Designing a minibinder for a bacterial TIGR03943 family putative permease subunit

The target, possibly a single domain of this protein: KKSQYLKPDTSSYFSKSAYEKEMRTAADKYLSQDSIQITNENYMEVMEAIYDYPDEFEGKTIQFTGFVYNDPSHANSQFLFRFGIIHCIADSGVYGLLTKGNTRQYENNTWITAKGKLVNHYHKELKQNLPTLEIDSFTKVDKPENPYVYRAF

The 68-residue starting binder: LTRAERYMAEIALLLAERFPDEILAFYNRRTGLFVVVSKEILKDFGITEEEFEALQRRRGYRPVPELQ

Modelled complex:
């Protein structure tokens, strides 16, 4: 039985050109906002847009909820992410951002709502600039009833 | 690979390296794509690690530790 394995949504995304058009449209929508509201429904769309257009999103304020893994290489940096599912568990991935400026530590797997400003920071281990959330505030929250996010676009 | 896919691949490798007791990652050499789950997510879906690995191998993926 293969009902849970990958059932690709490839009809609208087979070509790189079609994907880029969809992502450009999504990015333009969020770039028109001063403060971007991230929900369970748009989580993956917003994150992928940020990953594709990090320079354009720099300086935007965002707020999102995810679970934390502390970065053992950087005392005031965390990974804040959620697992995203495209079609089924077989094609799961991680979606989220590195964070900085956090003065409070939570244990790994703690759920946090974080708010801050997007800034591109050079990451030594990955040897590239990565979109990073400079924390204005964060608050411990309960694990969501549905802890996963899904691609809707 | 899109920029988003490359970013997610880099994060997947880092998480698998840093949290091997919590994170499973798989790589498809033909496509360049990764799959990443936590052991917790597999339990939530009622899938054993062995079943999930077998599924990924059938899809052409290999566990990240088997890649040089």
């Amino acid at each position: 039985k293969k009902s849970q394995y990958l059932k690709p949504d490839t009809s609208s995304y087979f070509s790189k050109s079609a994907y880029e058009k969809e992502m450009r449209t999504a990015a333009d929508k969020y770039l028109s906002q001063d403060s971007i509201q991230i929900t369970n429904e748009n989580y993956m769309e917003v994150m992928e847009a940020i990953y594709d257009y990090p320079d354009e999103f720099e300086g935007k304020t965002i707020q999102f909820t995810g679970f934390v893994y502390n970065d053992p290489s950087h005392a005031n940096s965390q990974f804040l992410f959620r697992f995203g599912i495209i079609h089924c568990i077989a094609d799961s991935g991680v979606y989220g951002l590195l964070t900085k400026g956090n003065t409070r530590q939570y244990e790994n797997n703690t759920w946090i709502t974080a708010k801050g400003k997007l800034v591109n920071h050079y990451h030594k281990e990955l040897k590239q600039n990565l979109p990073t959330l400079e924390i204005d505030s964060f608050t411990k929250v309960d694990k969501p009833e549905n802890p996963y996010v899904y691609r809707a676009f | 690979l899109t920029r988003a896919e490359r970013y997610m691949a880099e994060i997947a490798l880092l998480l698998a390296e840093r949290f091997p007791d919590e994170i499973l990652a798989f790589y498809n050499r033909r496509t360049g794509l990764f799959v990443v789950v936590s052991k917790e997510i597999l339990k939530d879906f009622g899938i054993t690690e062995e079943e999930f690995e077998a599924l990924q191998r059938r899809r052409g993926y290999r566990p990240v530790p088997e890649l040089q």

The binder's first helix lies across target Tyr51, Phe79 and Val94. Its second strand pairs with target Ser92, and its later helices meet target Phe83, Ile85, Ile89, Ala90 and Tyr148. Structures and binding outcomes alike come from a model's assessment of each variant, not from measurement. Every change is made to the binder, building on the current lead, which is initially the starting design.

What does p.Arg6Gln/p.Met8Gln/p.Ile41Met do? Predicted binding is greatly improved, and this becomes the current lead. Gln8 gives up methionine's contact with target Tyr51, stays against Tyr95 and adds a hydrogen bond to the Val94 backbone. Flexible Met41 keeps isoleucine's contacts with target Phe83, Ile89 and Tyr148 and also reaches Ile85. Position 6 makes no lasting contact either way. The new hydrogen bond and fuller packing may both help, but their shares cannot be separated.

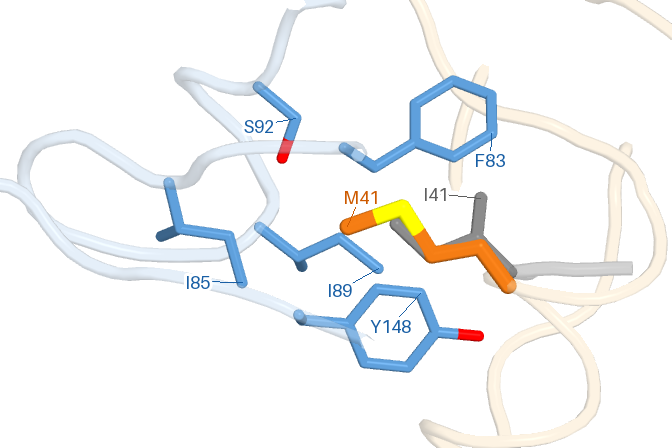
The p.Ile41Met change among target Phe83, Ile85, Ile89 and Tyr148, with the old side chain gray, the new one orange and target residues blue. Here and below, any dashes link polar atoms that lie close in one sampled model; the text follows the consensus of the predictions, so the two can differ.

How does p.Leu13Glu/p.Phe52Ile fare? Predicted binding is essentially unchanged, so the lead stands. Position 13 stays off the interface. In the third helix, Ile52 only grazes target Ile89 and Ala90, where phenylalanine packed, suggesting that the ring is not essential.

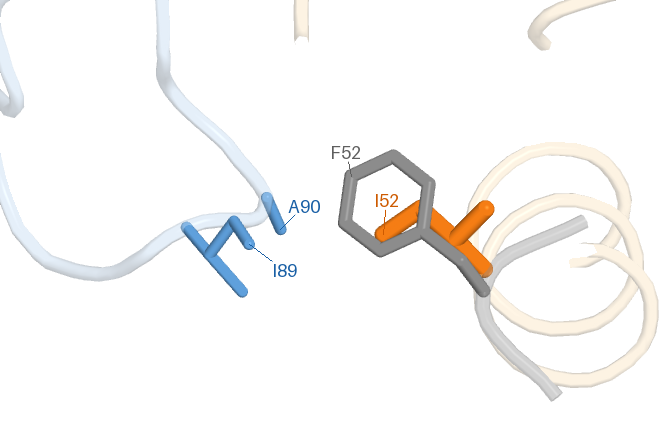
The p.Phe52Ile change beside target Ile89 and Ala90.

What follows from p.Thr31Lys/p.Val64Phe? Predicted affinity holds about level, and neither change is kept. Both lie in loops: binder Thr31 only brushed target Thr10, and Lys31, Val64 and Phe64 have no steady partner.

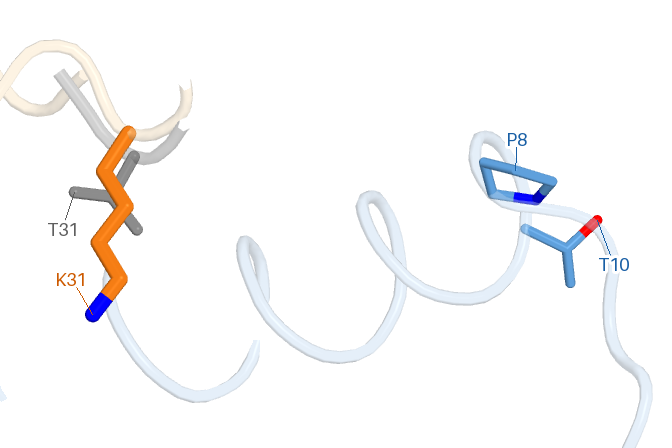
The p.Thr31Lys change near target Pro8 and Thr10.

And p.Ala9Gly/p.Val36Ala? This pair is predicted to stabilize the complex and becomes the current lead. Position 9 makes no steady contact. In the second strand, Ala36 retains the backbone pairing with target Ser92 and extends it to Gly93, while binder Gln8 settles against target Gly93 and Val94. A smaller side chain may let the backbones approach more closely, although Gly9 could also contribute.

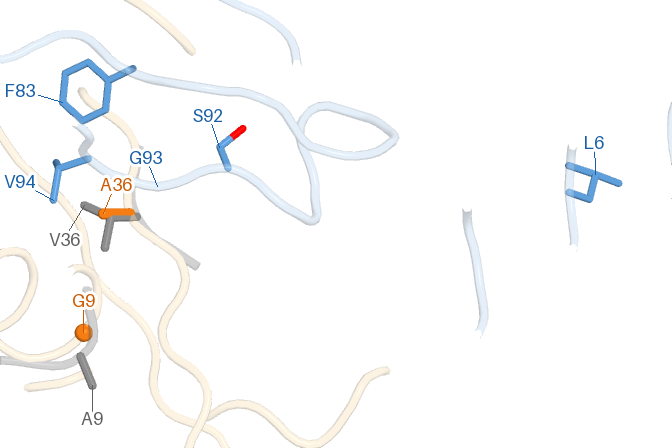
The p.Val36Ala and p.Ala9Gly changes, with target Phe83, Ser92, Gly93 and Val94.

What happens with p.Leu14Ile/p.Met41Phe? Predicted affinity falls sharply, and the pair is dropped. Ile14 keeps target Phe79 and adds Leu126; Phe41 keeps methionine's partners and adds target Ser92. Elsewhere, binder Gln8, Ile23 and Val35 lose their contacts with target Gly93, Phe83 and Ala90, respectively. A rigid ring or a branched helix residue may unsettle the surrounding fit, even while touching more of the target.

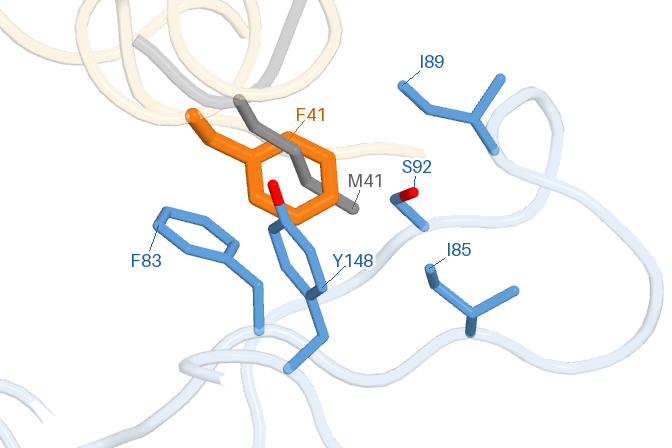
The p.Met41Phe change among target Phe83, Ile85, Ile89, Ser92 and Tyr148.

Where does p.Ile23His/p.Arg59Tyr take the design? Predicted binding is reduced, so the lead stays. His23, in the first strand, preserves isoleucine's packing and adds a hydrogen bond to target Tyr69. In the third helix, Arg59 formed a salt bridge with target Asp91 and a hydrogen bond to the Ala90 backbone, whereas uncharged Tyr59 just skims Ala90. Losing that polar anchor is a plausible cause.

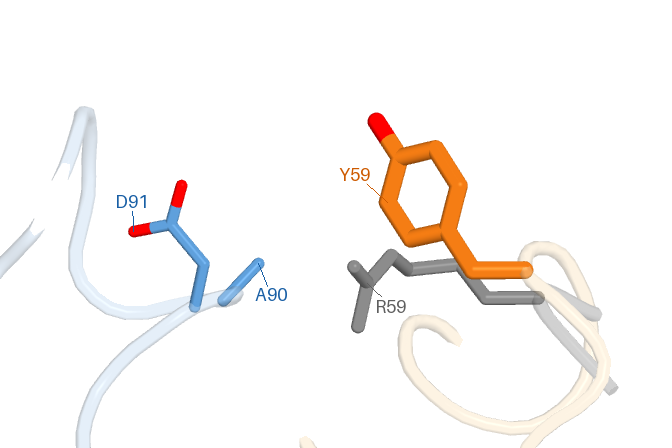
The p.Arg59Tyr change beside target Ala90 and Asp91.

How does the complex respond to p.Leu1Tyr/p.Ala4Lys/p.Glu17His? The set is predicted to destabilize it and is discarded. Tyr1 and His17 find no steady partner. Lys4 gains a salt bridge with target Glu48 and a hydrogen bond to Tyr19, but sits near the like charge of Arg151. Binder residues 3 and 4 also lose their backbone hydrogen bonds to target Asp52, so the start of the helix may be less well seated.

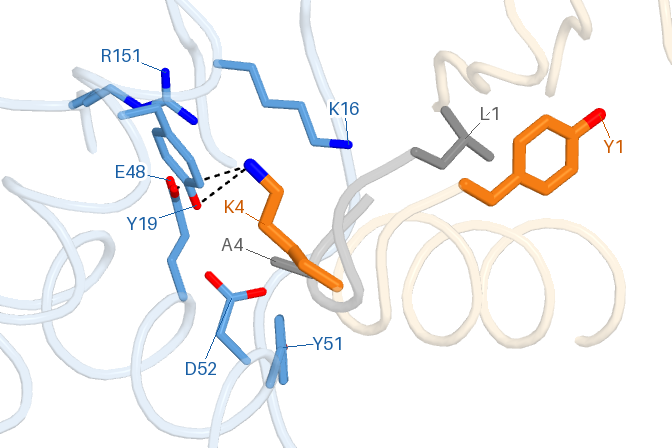
The p.Ala4Lys and p.Leu1Tyr changes, with target Lys16, Tyr19, Glu48, Asp52 and Arg151.

What about p.Phe19Leu/p.Gln56Asn? Predicted affinity falls, and the lead is retained. Loop residue 19 rests on target Tyr69 with either side chain. Asn56 loses glutamine's hydrogen bond to the target's Ala90 backbone, probably because it is one carbon shorter, though the missing ring at 19 may matter too.

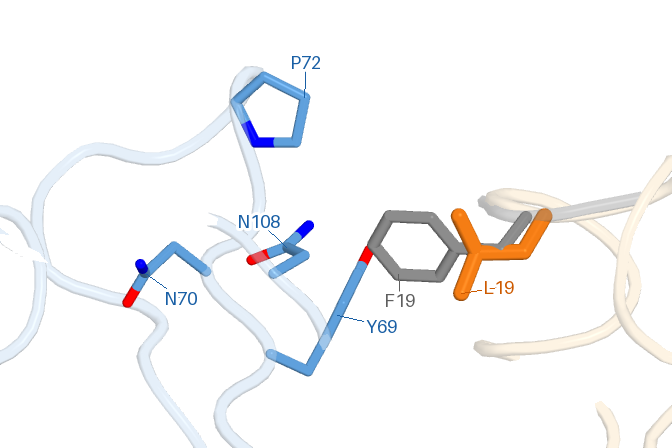
The p.Phe19Leu change near target Tyr69, Asn70 and Pro72.

What comes of p.Glu10Ile/p.Ile11Met/p.Phe34Tyr? Predicted binding is much the same, and nothing carries forward. Ile10 exchanges a hydrogen bond to target Gln128 for packing on Leu126. Met11 keeps target Val94 and reaches Phe79, while residue 34 still only brushes target Ser92. Binder Ala36 loses its bond to target Gly93, so gains and losses may cancel.

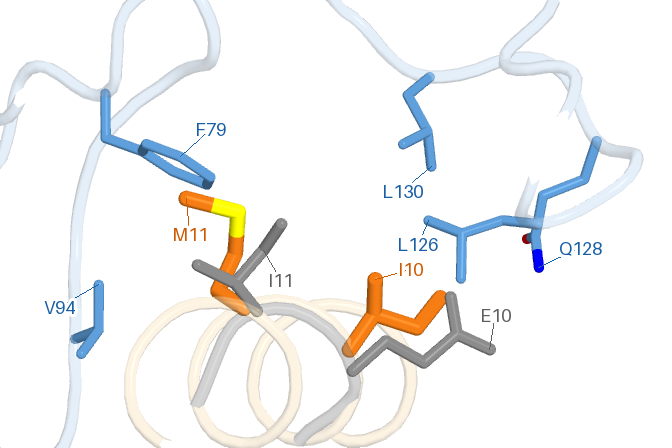
The p.Ile11Met and p.Glu10Ile changes, with target Phe79, Val94, Leu126 and Gln128.

What is the effect of p.Leu15Phe/p.Phe52Arg? Predicted binding is greatly reduced, and both changes are dropped. Leu15 nestled among target Tyr69, Phe79, Phe81 and Val94; the bulkier Phe15 loses Phe79. Arg52 leaves target Ile89 and Ala90 altogether. Since isoleucine was tolerated at 52 with little contact, the likelier problems are a charge beside this nonpolar patch, a poor fit at 15, or both.

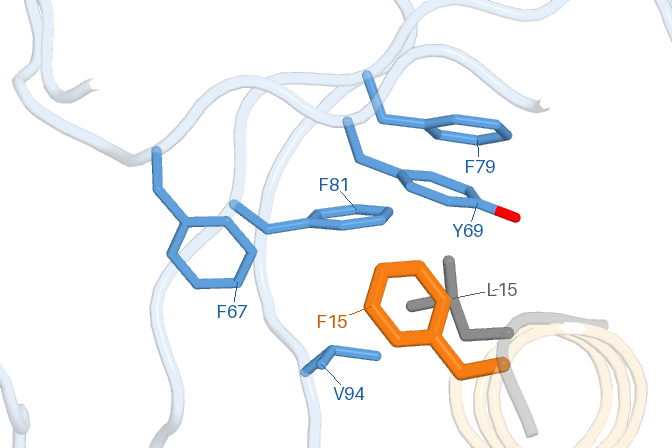
The p.Leu15Phe change among target Tyr69, Phe79, Phe81 and Val94.

How does p.Leu1Phe/p.Ala36Leu compare? Predicted affinity falls, leaving the lead in place. Residue 1, which only grazed target Lys16, now makes a backbone hydrogen bond to it. Leu36 keeps the strand pairing and adds packing on target Phe83 and Val94, but binder Gln8 loses its packing on target Gly93 and Val94. Bulk at 36 may crowd out the first helix.

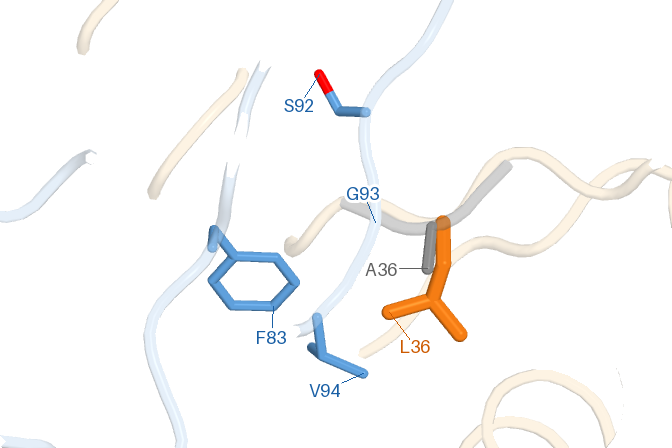
The p.Ala36Leu change beside target Phe83, Ser92, Gly93 and Val94.

And p.Ala36Arg/p.Leu55Ile? These changes are predicted to destabilize the complex severely and are not kept. Arg36 preserves the strand pairing and touches target Val94, and binder Gln8 again loses the same packing. In the third helix, residue 55 swaps target Ala90 for Leu6. A long, charged side chain probably suits the nonpolar surroundings of 36 poorly, though Ile55 may share the cost.

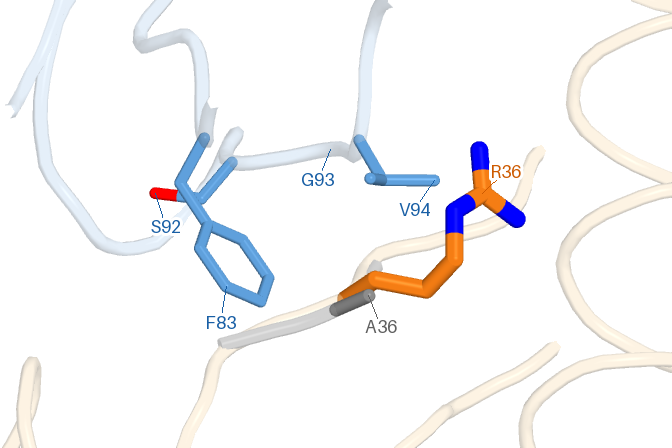
The p.Ala36Arg change beside target Phe83, Ser92, Gly93 and Val94.

What does p.Arg18Met/p.Ile23Ser bring? Predicted binding is reduced, and the lead stands. Arg18, ending the first helix, formed salt bridges with target Asp71 and Glu125 and a hydrogen bond to Ser73; neutral Met18 merely rests on Asp71. Small Ser23 loses isoleucine's packing on target Tyr69 and Phe83. Either loss could explain the result.

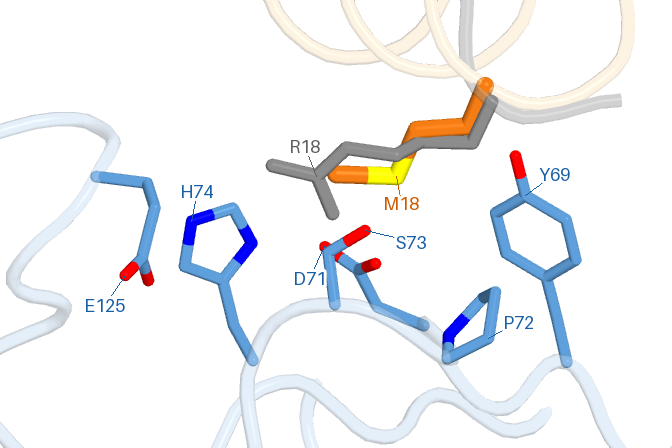
The p.Arg18Met change near target Asp71, Ser73 and Glu125.

What happens under p.Val37Leu/p.Met41Lys? Predicted affinity falls, so the pair is set aside. Leu37 packs against target Phe83 and Ile89, which valine hardly reached. Lys41 keeps target Phe83 and Tyr148 but loses Ile85 and Ile89. Lysine is as flexible as methionine, but its charged tip probably fits this hydrophobic pocket badly.

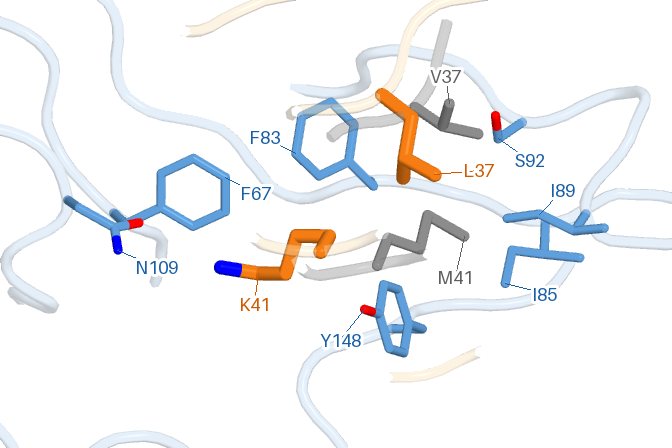
The p.Met41Lys and p.Val37Leu changes, with target Phe83, Ile85, Ile89 and Tyr148.

How does p.Ala4Gly/p.Tyr7Leu turn out? Predicted binding is about unchanged, and the lead remains. Gly4 loses alanine's packing on target Glu48 and Tyr51 but keeps the backbone hydrogen bond to Asp52. Leu7 meets target Tyr51, Leu130 and Pro131 just as tyrosine did, suggesting that position 7 needs no ring.

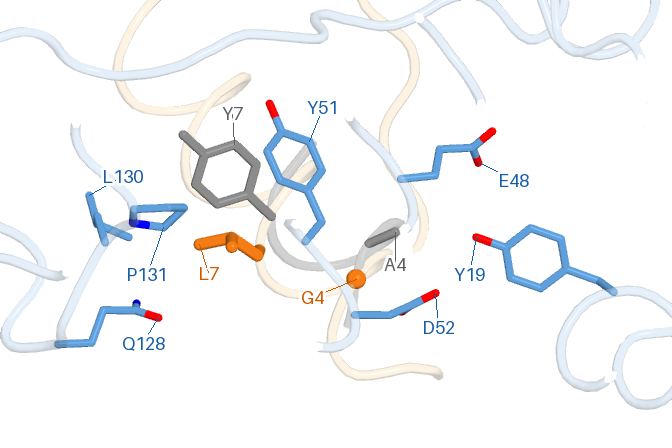
The p.Tyr7Leu and p.Ala4Gly changes, with target Glu48, Tyr51, Asp52, Leu130 and Pro131.

What results from p.Tyr7Thr/p.Glu40Asp? Predicted affinity rises, making this the current lead. Thr7 keeps target Tyr51 and Pro131 but gives up Leu130. In the second helix, Asp40 loses glutamate's salt bridge with target Lys143 and only brushes Tyr148. These losses do not explain the gain. However, binder Glu10, Ile11 and Leu14 gain packing on target Gln128, Tyr51 and His123, respectively, so a smaller residue 7 may let the helix settle closer.

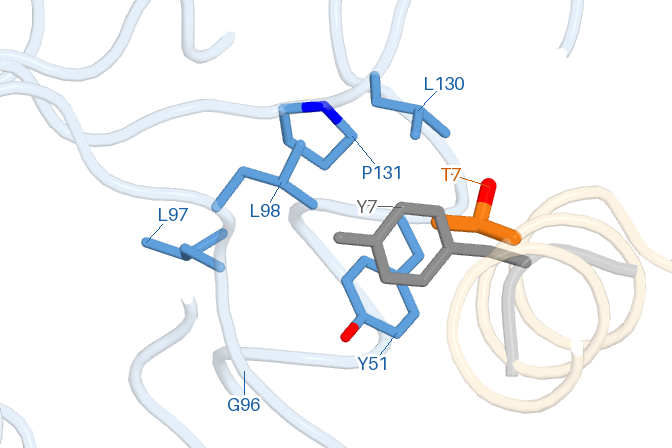
The p.Tyr7Thr change near target Tyr51, Leu130 and Pro131.

Where does p.Leu14Asn/p.Leu15Pro leave things? Predicted binding is drastically reduced, and the pair is discarded. Leu14 packed on target Phe79, His123 and Leu126, and Leu15 on target Phe79, Phe81 and Val94. Neither replacement holds a contact, and the binder shifts position. Polar asparagine is a poor substitute on this surface, and proline probably disrupts the helix.

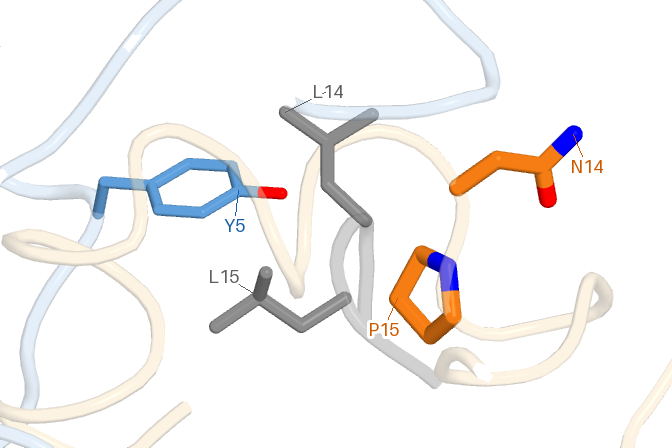
The p.Leu14Asn and p.Leu15Pro changes, with the old binder laid onto the new pose and target Tyr5 drawn.

What about p.Ile11His/p.Phe45Tyr? Predicted affinity stays about level, and the lead is kept. His11 gives up target Phe79 and Val94 but stays on Tyr51 and gains a hydrogen bond to it, which may compensate. In the second helix, Tyr45 retains target Ile89 and Tyr148 while losing Ile85.

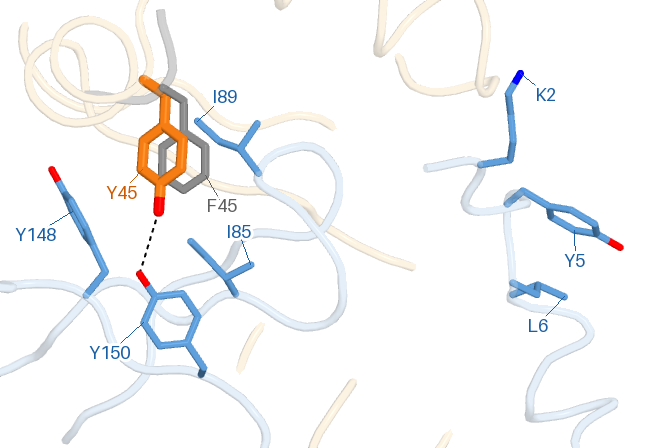
The p.Phe45Tyr change beside target Ile85, Ile89 and Tyr148.

The best design carries p.Arg6Gln/p.Tyr7Thr/p.Met8Gln/p.Ala9Gly/p.Val36Ala/p.Glu40Asp/p.Ile41Met. Its interface is modelled with confidence, and its predicted binding is greatly improved over the start.

Its sequence: LTRAEQTQGEIALLLAERFPDEILAFYNRRTGLFVAVSKDMLKDFGITEEEFEALQRRRGYRPVPELQ

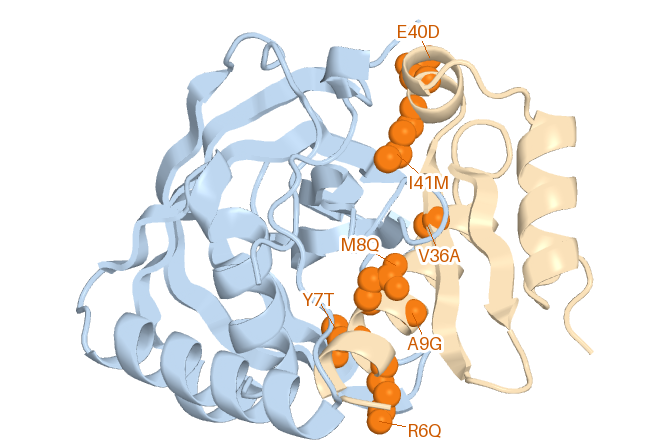
The whole final complex, with the target pale blue, the binder pale orange and side chains that differ from the start as orange spheres.

What does this target want from a binder? Every round combined changes, so preferences at single positions remain inferences. Along the first helix, the predictions favor leucines at 14 and 15 over the target's Phe79 patch, Gln8 bonded to the target's Val94 backbone, and small residues at 4 and 7 near target Tyr51. They favor a small residue at 36, where the strands pair, and flexible, nonpolar Met41 among target Phe83, Ile85, Ile89 and Tyr148. Around these, they favor keeping Ile23 against target Tyr69, Arg18 by target Asp71 and Glu125, and Gln56 and Arg59 reaching the target's Ala90–Asp91 loop.

Binder positions 10, 11 and 45 appear more forgiving. The predictions disfavor bulk at 36, rings at 15 or 41, positive charge at 4, 36, 41 or 52, and proline at 15 in the first helix. Added contacts often accompany weaker predicted binding, so judge each side chain by how well the neighboring interface holds together.